The target is P2 phage tail completion protein R (GpR).

Target sequence: MSKLQQLTTFLKANLPDGVCNVEFSSVTDSIQFIPAQRDLGNDQYRMHIKQYDATIAWGRFPYRQVNPDYIGILIDAWLNENDDIDDIQLDLERPSMDVDLNESHQAVVIVTLQLAENVNMREDENGIIPMDGKRWTLCDPDVWIAQEADITGVHA

Starting minibinder sequence: SKEIKIKTYEVMFTGDIKSPDSQASLEALIKHLEKKRNGKAIAVTIYGYDKDTNTFILRLELELN

Predicted starting complex, target first:
């Protein structure tokens, strides 16, 4: 599960209920791979850090019932508990929020921030990654691909 | 000659993708990306679904100027 998916799951679980069952969408953008090779022991290796822009969007946020300040506070609470890169200094963009109010008691809310994730692999003779005369696979290869077949039909 | 540049995004939804709130969130996200990239969305398709988190993954294609 990506950090963005973890963050959006956290937001959905903790925003005030009742009038705030408002759906939101999220996307990653501008993916960069930061060199950060490190032997982790136990046949595990970090190849790099994946750093990316993240956007979270509400199209109909009910700002008169739920204070949008809760969005910023919850994101920072999650960031404080989920800082797992302690050996490389990253200058990640802090969360920012843009709120466009409309006359119908709803807002378009756009939050942007940067997130960074360790990309770890483990030795696996059936893995697709060849390095150092060994074969490797991703340590956490998938949380969602196994549920869905080729929707696009591209593999034909 | 100019080549057409397509940028692809994976957009995530948790919950009911067909709800009005989900559609409004997608519209807001698309408008934001179109502005950020000076482009136009030309396709949105369902790419995947994670049953354990009830998360849909959509492929958004943005044509860049």
């Amino acid at each position: 599960m990506s950090k963005l998916q973890q963050l959006t799951t956290f937001l959905k679980a903790n925003l005030p209920d009742g009038v705030c069952n408002v759906e939101f969408s999220s996307v990653t953008d501008s993916i960069q791979f930061i060199p950060a090779q490190r032997d982790l022991g136990n046949d595990q290796y970090r190849m790099h850090i994946k750093q990316y822009d993240a956007t979270i969007a509400w199209g109909r946020f009910p700002y008169r019932q739920v204070n949008p300040d809760y969005i910023g506070i919850l994101i920072d609470a999650w960031l404080n508990e989920n800082d797992d890169i302690d050996d490389i200094q990253l200058d990640l963009e802090r969360p920012s929020m843009d709120v466009d109010l409309n006359e119908s008691h709803q807002a378009v809310v756009i939050v942007t921030l940067q997130l960074a994730e360790n990309v770890n692999m483990r030795e696996d003779e059936n893995g697709i990654i060849p390095m150092d005369g060994k074969r490797w696979t991703l340590c956490d290869p998938d949380v969602w691909i196994a549920q869905e077949a080729d929707i696009t039909g591209v593999h034909a | 000659s100019k080549e057409i540049k397509i940028k692809t995004y994976e957009v995530m939804f948790t919950g009911d993708i067909k709800s009005p709130d989900s559609q409004a969130s997608l519209e807001a996200l698309i408008k934001h990306l179109e502005k950020k990239r000076n482009g136009k969305a030309i396709a949105v398709t369902i790419y995947g679904y994670d049953k354990d988190t009830n998360t849909f993954i959509l492929r958004l294609e943005l044509e860049l100027n």

All structures and effects on binding described here are computational predictions, not measurements.

Changing binder Tyr47 to Gln, in the second strand, is predicted to strengthen binding. The tyrosine only grazes target Thr152, and the glutamine has no stable partner. Elsewhere, binder Phe13 and Thr14 settle against target Glu23 and Phe24, while binder Asp50 and Ile57 leave target Trp144, so the benefit may be indirect. This variant becomes the current lead.

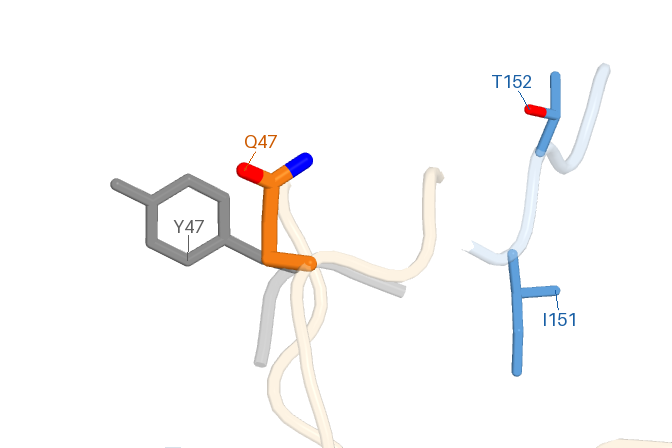
Tyr47 to Gln near target Ile151 and Thr152, with the old side chain in gray, the new one in orange and target residues in blue. Each close-up shows one of several predicted models, with close polar atoms joined by dashes; the discussion ignores those that don't recur across predictions.

Gln47 to Glu, at the same binder position, gives a poorer predicted binder than the current lead. Neither side chain holds a steady contact, but binder Thr14 loses its packing and backbone hydrogen bond with target Phe24. How the added charge would cause this is unclear, and Gln47 stays.

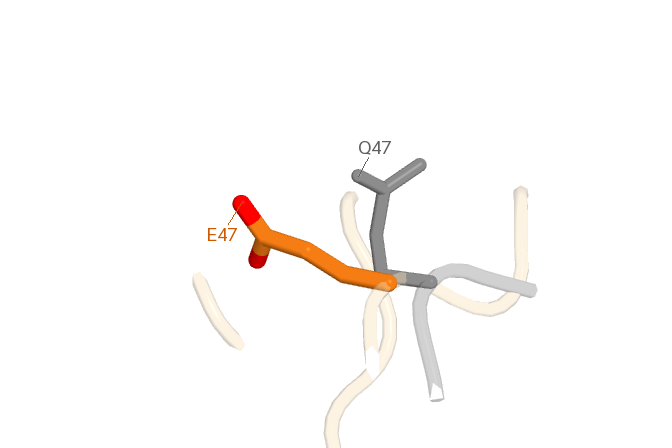
Gln47 to Glu, with no target residue close enough to draw.

In the binder's first helix, Ala24 to Ile leaves predicted binding about the same. The backbone hydrogen bond to target Glu23 persists, and the larger side chain rests against target Glu23 and Arg60 as well as Gly59. Losses nearby, including a hydrogen bond from binder Ser25 to the backbone of target Ser25, may offset this. Ala24 is retained.

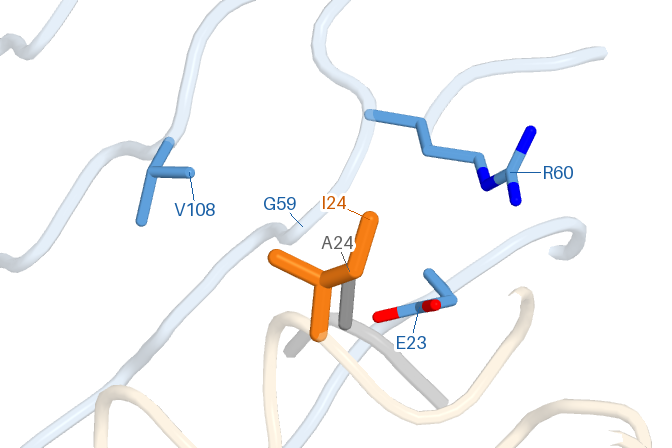
Ala24 to Ile among target Glu23, Gly59, Arg60 and Val108.

For Thr55 to Ser, in the binder's third strand, the predicted effect is positive. Neither residue steadily contacts the target, so removing the methyl group presumably acts indirectly. Binder Thr14 gains a hydrogen bond to the backbone of target Phe24, while binder Phe13 eases away from target Glu23. The current lead now carries Gln47 and Ser55.

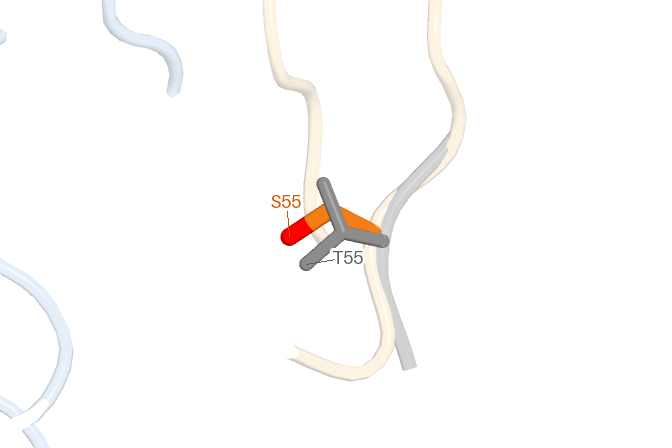
Thr55 to Ser, with no target residue within drawing range.

A variant combining Ser22 to Asp, in the loop before the binder's helix, and Asp50 to Pro, in its second strand, is predicted to weaken binding. Position 22 still skims target Glu23, while position 50 loses its faint contact with target Gln5. The binder shifts, and its Thr14 and Ser25 give up hydrogen bonds for different ones. Charge repulsion from Glu23 or a strand distorted by proline could be responsible, and neither change is kept.

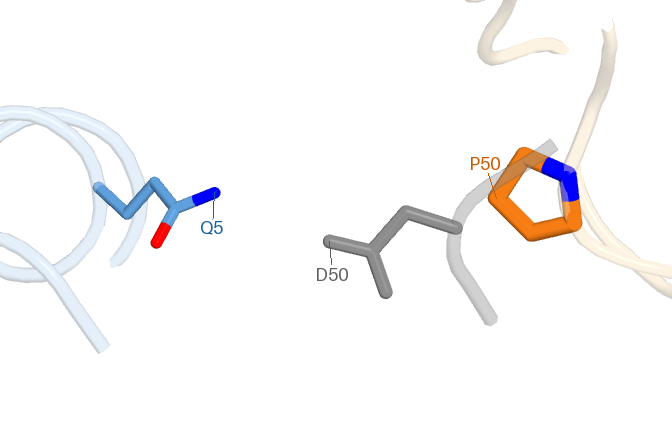
Asp50 to Pro beside target Gln5.

Together, Ser25 to Tyr and Leu29 to Tyr in the binder's helix give a far poorer predicted binder. In the current lead, binder Ser25 hydrogen-bonds to target Glu23 and Ser25 and nestles against target Phe24 and Trp58. Binder Leu29 covers target Ser25, Ser26, Val27, Thr55 and Ala57. The variant cannot be placed reliably on the target and is dropped. The rings probably lack room, although their individual effects cannot be separated.

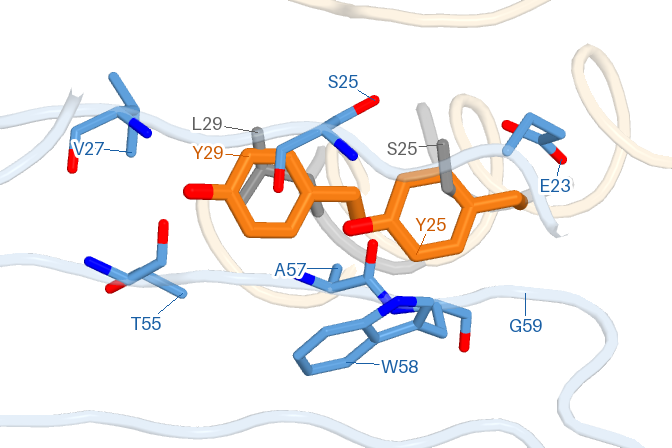
Ser25 to Tyr and Leu29 to Tyr, laid onto the earlier design's pose, with target Glu23, Ser25, Val27, Thr55, Ala57 and Trp58.

Binder Ser22 to Ala has a strongly negative predicted effect. Alanine sits more closely against target Glu23 than serine does, yet binder Ala24 and Ser25 lose their backbone hydrogen bonds to that glutamate, and binder Thr14 loses its packing with target Phe24. Serine often caps the start of a helix, so it may help present this backbone to Glu23. Ser22 stays.

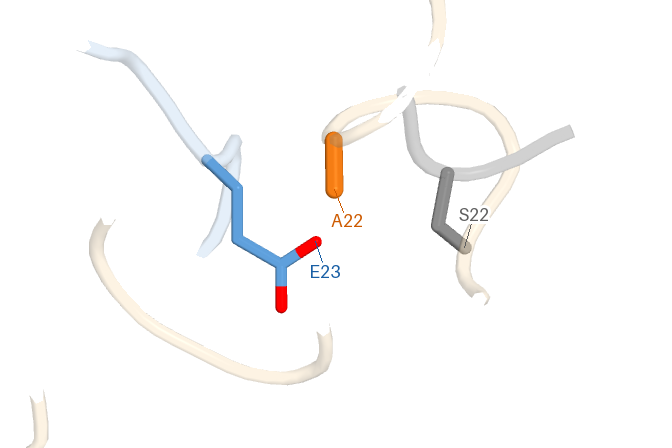
Ser22 to Ala beside target Glu23, with the old binder laid onto the new pose.

Pairing Val11 to Asp, in the binder's first strand, with Thr14 to Tyr, in the following loop, is predicted to weaken binding greatly. Valine's nonpolar contact with target Val27 gives way to glancing contacts, and tyrosine does not reproduce threonine's hydrogen bonds to target Phe24. The binder shifts, with its Phe13 replacing Met12 as the backbone partner of target Ser26. Either change could upset the strand pairing, and both are discarded.

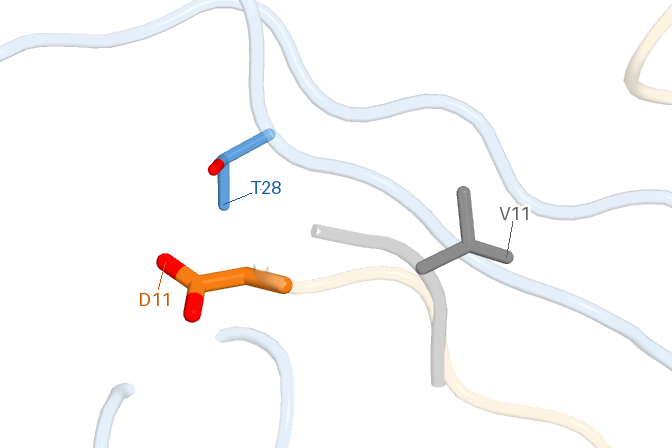
Val11 to Asp near target Thr28, with the old binder laid onto the new pose.

With Lys36 to Tyr in the binder's helix, the variant is a poorer predicted binder. Lysine forms salt bridges with target Asp29 and Asp53, whereas the neutral tyrosine only brushes them. This acidic patch appears to prefer a positive partner, and the current lead keeps Lys36.

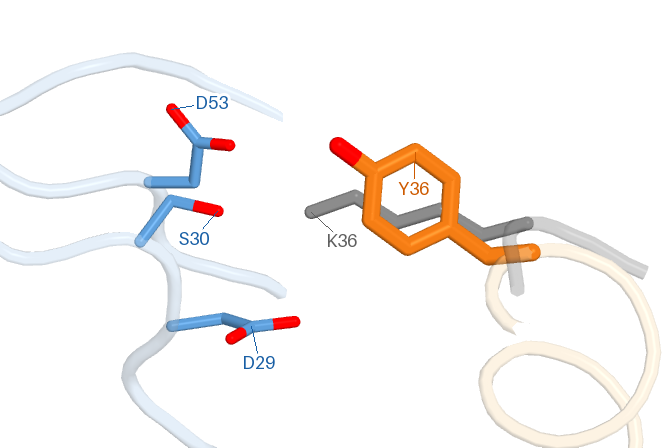
Lys36 to Tyr facing target Asp29, Ser30 and Asp53.

The predicted effect of Lys51 to Glu, in a binder loop, is neutral. Neither residue has a lasting contact with the target, which probably explains why the charge reversal is tolerated. It is not carried forward.

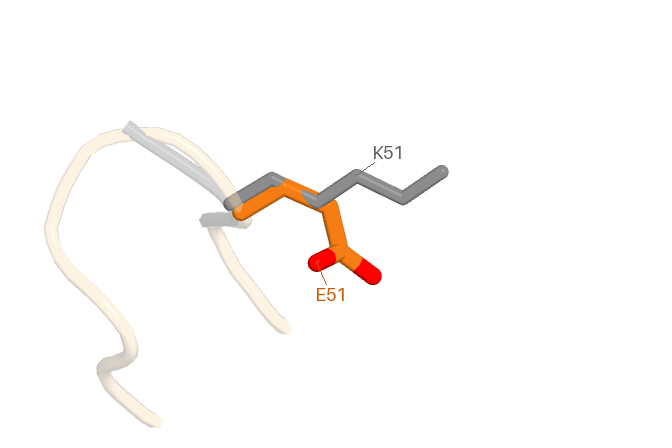
Lys51 to Glu, with no target residue near enough to show.

Changing Ser25 to Glu in the binder's helix and Asp52 to His in a loop is predicted to weaken binding sharply. The glutamate lies against target Gly59 and makes none of serine's hydrogen bonds, while position 52 loses a marginal contact with target Met1. The binder moves, and its Ala24 releases target Glu23. A long acidic side chain near Glu23 is a plausible cause, but it is not tested alone. Neither change is adopted.

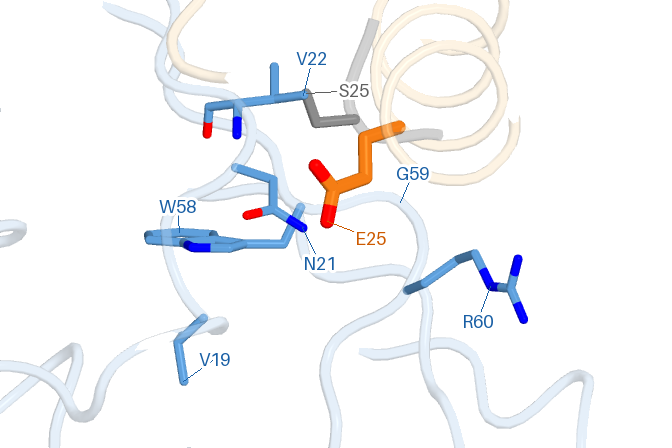
Ser25 to Glu near target Val22, Trp58, Gly59 and Arg60, with the old binder laid onto the new pose.

Binder Ser22 to Ala combined with Lys36 to Ala yields a much poorer predicted binder. Position 22 remains in light contact with target Glu23, but the salt bridges to target Asp29 and Asp53 disappear. Because Ser22 to Ala is already very unfavorable alone, the cost of losing the lysine cannot be judged here. The current lead is unchanged.

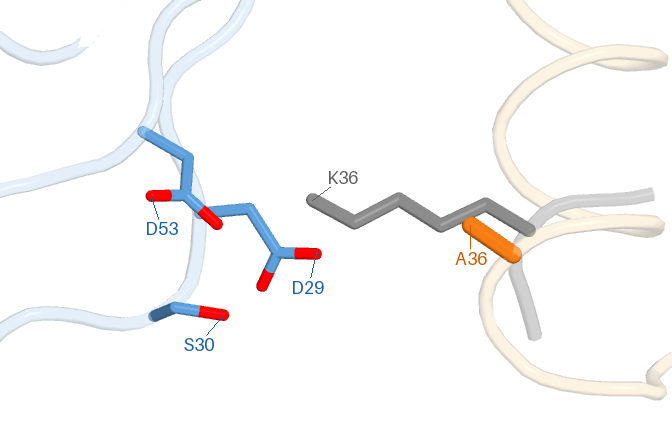
Lys36 to Ala opposite target Asp29, Ser30 and Asp53.

Phe13 to Thr in the binder's first strand, together with Gln23 to Arg in its helix, is predicted to strengthen binding. Phenylalanine only skirts target Glu23, Phe24 and Ser25. Threonine fits against target Ser25 and hydrogen-bonds both to it and to the backbone of target Phe24. Arginine, like glutamine, scarcely reaches target Glu23. The contacts suggest that a small hydroxyl side chain suits this polar edge, although the arginine's charge may also contribute. Both changes enter the current lead.

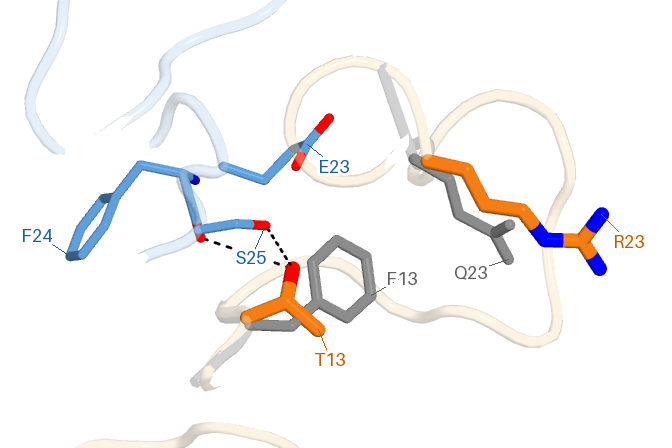
Phe13 to Thr and Gln23 to Arg alongside target Glu23, Phe24 and Ser25.

Binder Lys36 to Arg makes no appreciable difference to predicted binding. Arginine preserves the salt bridges with target Asp29 and Asp53, suggesting that positive charge matters more here than the exact side chain. Lys36 remains.

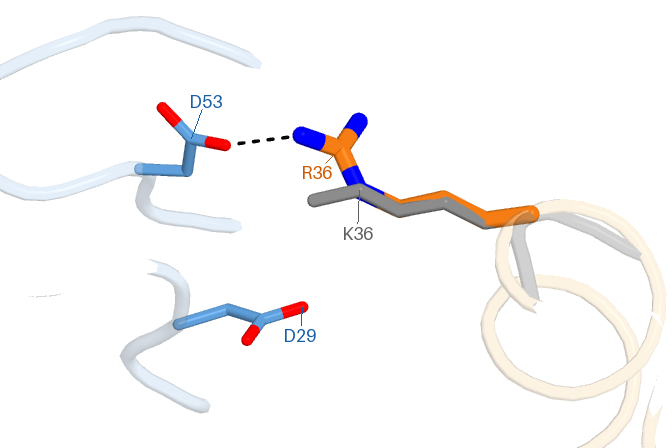
Lys36 to Arg with target Asp29 and Asp53.

At the start of the binder's helix, Arg23 to Pro has a large negative predicted effect. Both residues make only slight contact with target Glu23, but binder Ser25 loses its hydrogen bond to the backbone of target Ser25. Proline removes a positive charge and constrains the backbone, which may misalign the neighboring polar contacts. Arg23 is kept.

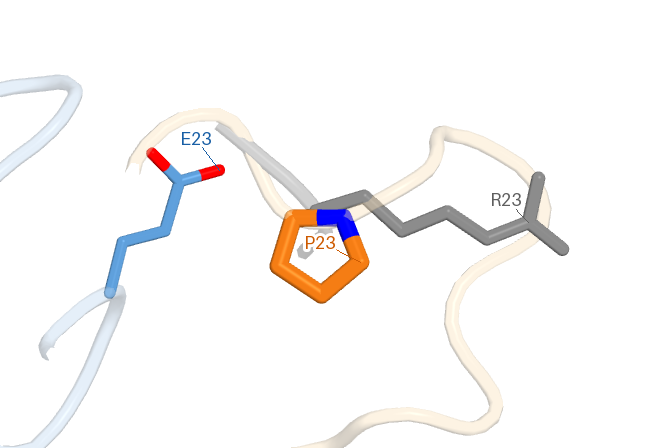
Arg23 to Pro next to target Glu23.

The binder loop change Thr14 to Lys produces a far poorer predicted binder. Lysine keeps the backbone pairing and packing with target Phe24 and reaches target Thr8, but it lacks threonine's side-chain hydrogen bond to the Phe24 backbone. Binder Thr13 also loses its bond to that backbone, and binder Ala24 its bond to target Glu23. New contacts elsewhere apparently cannot replace this network, and Thr14 stays.

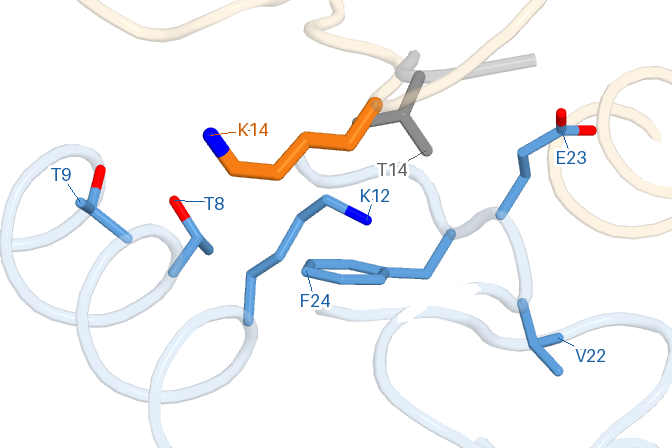
Thr14 to Lys among target Thr8, Lys12, Glu23 and Phe24.

Predicted binding is essentially unchanged by Glu10 to Met in the binder's first strand. Both side chains only graze the target around Ser26 and Val27, and an added contact between binder Met12 and target Gln5 brings no evident benefit. The change is not kept.

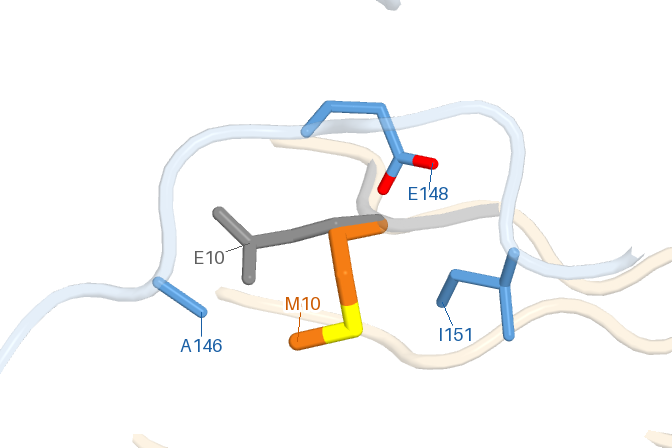
Glu10 to Met near target Ala146, Glu148 and Ile151, with the old binder laid onto the new pose.

The best design in the series carries Phe13 to Thr, Gln23 to Arg, Tyr47 to Gln and Thr55 to Ser. It is a far better predicted binder than the start, and its interface is modelled with confidence.

Final sequence: SKEIKIKTYEVMTTGDIKSPDSRASLEALIKHLEKKRNGKAIAVTIQGYDKDTNSFILRLELELN

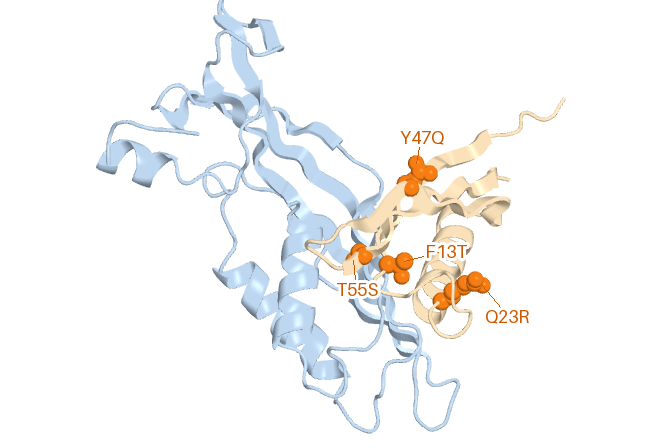
The final complex, with the target in pale blue, the binder in pale orange and side chains that differ from the start as orange spheres.

The predictions favor a binder that lays a strand and a helix along target residues Glu23 to Ser30. Binder Met12 and Thr14 pair through their backbones with target Ser26 and Phe24. Small hydroxyl side chains at binder positions 13, 14 and 25 supply hydrogen bonds to the target stretch from Glu23 to Ser25, and serine is preferred at binder position 22. Binder Tyr9, Val11, Leu29 and Leu33 provide nonpolar cover for target Val27, while binder His32 rests on target Thr55 and Ile110. Positive side chains at binder positions 7, 36 and 37 meet target Asp29, and either lysine or arginine at 36 also reaches target Asp53. Away from steady contact, binder Gln47 and Ser55 are favored for reasons that remain unclear.

In the binder, the predictions disfavor lysine at 14, alanine at 22, proline at 23, tyrosine at 36 and glutamate at 47. Larger residues at 25 and 29 and aspartate at 11 also look unfavorable, although that evidence comes only from paired changes.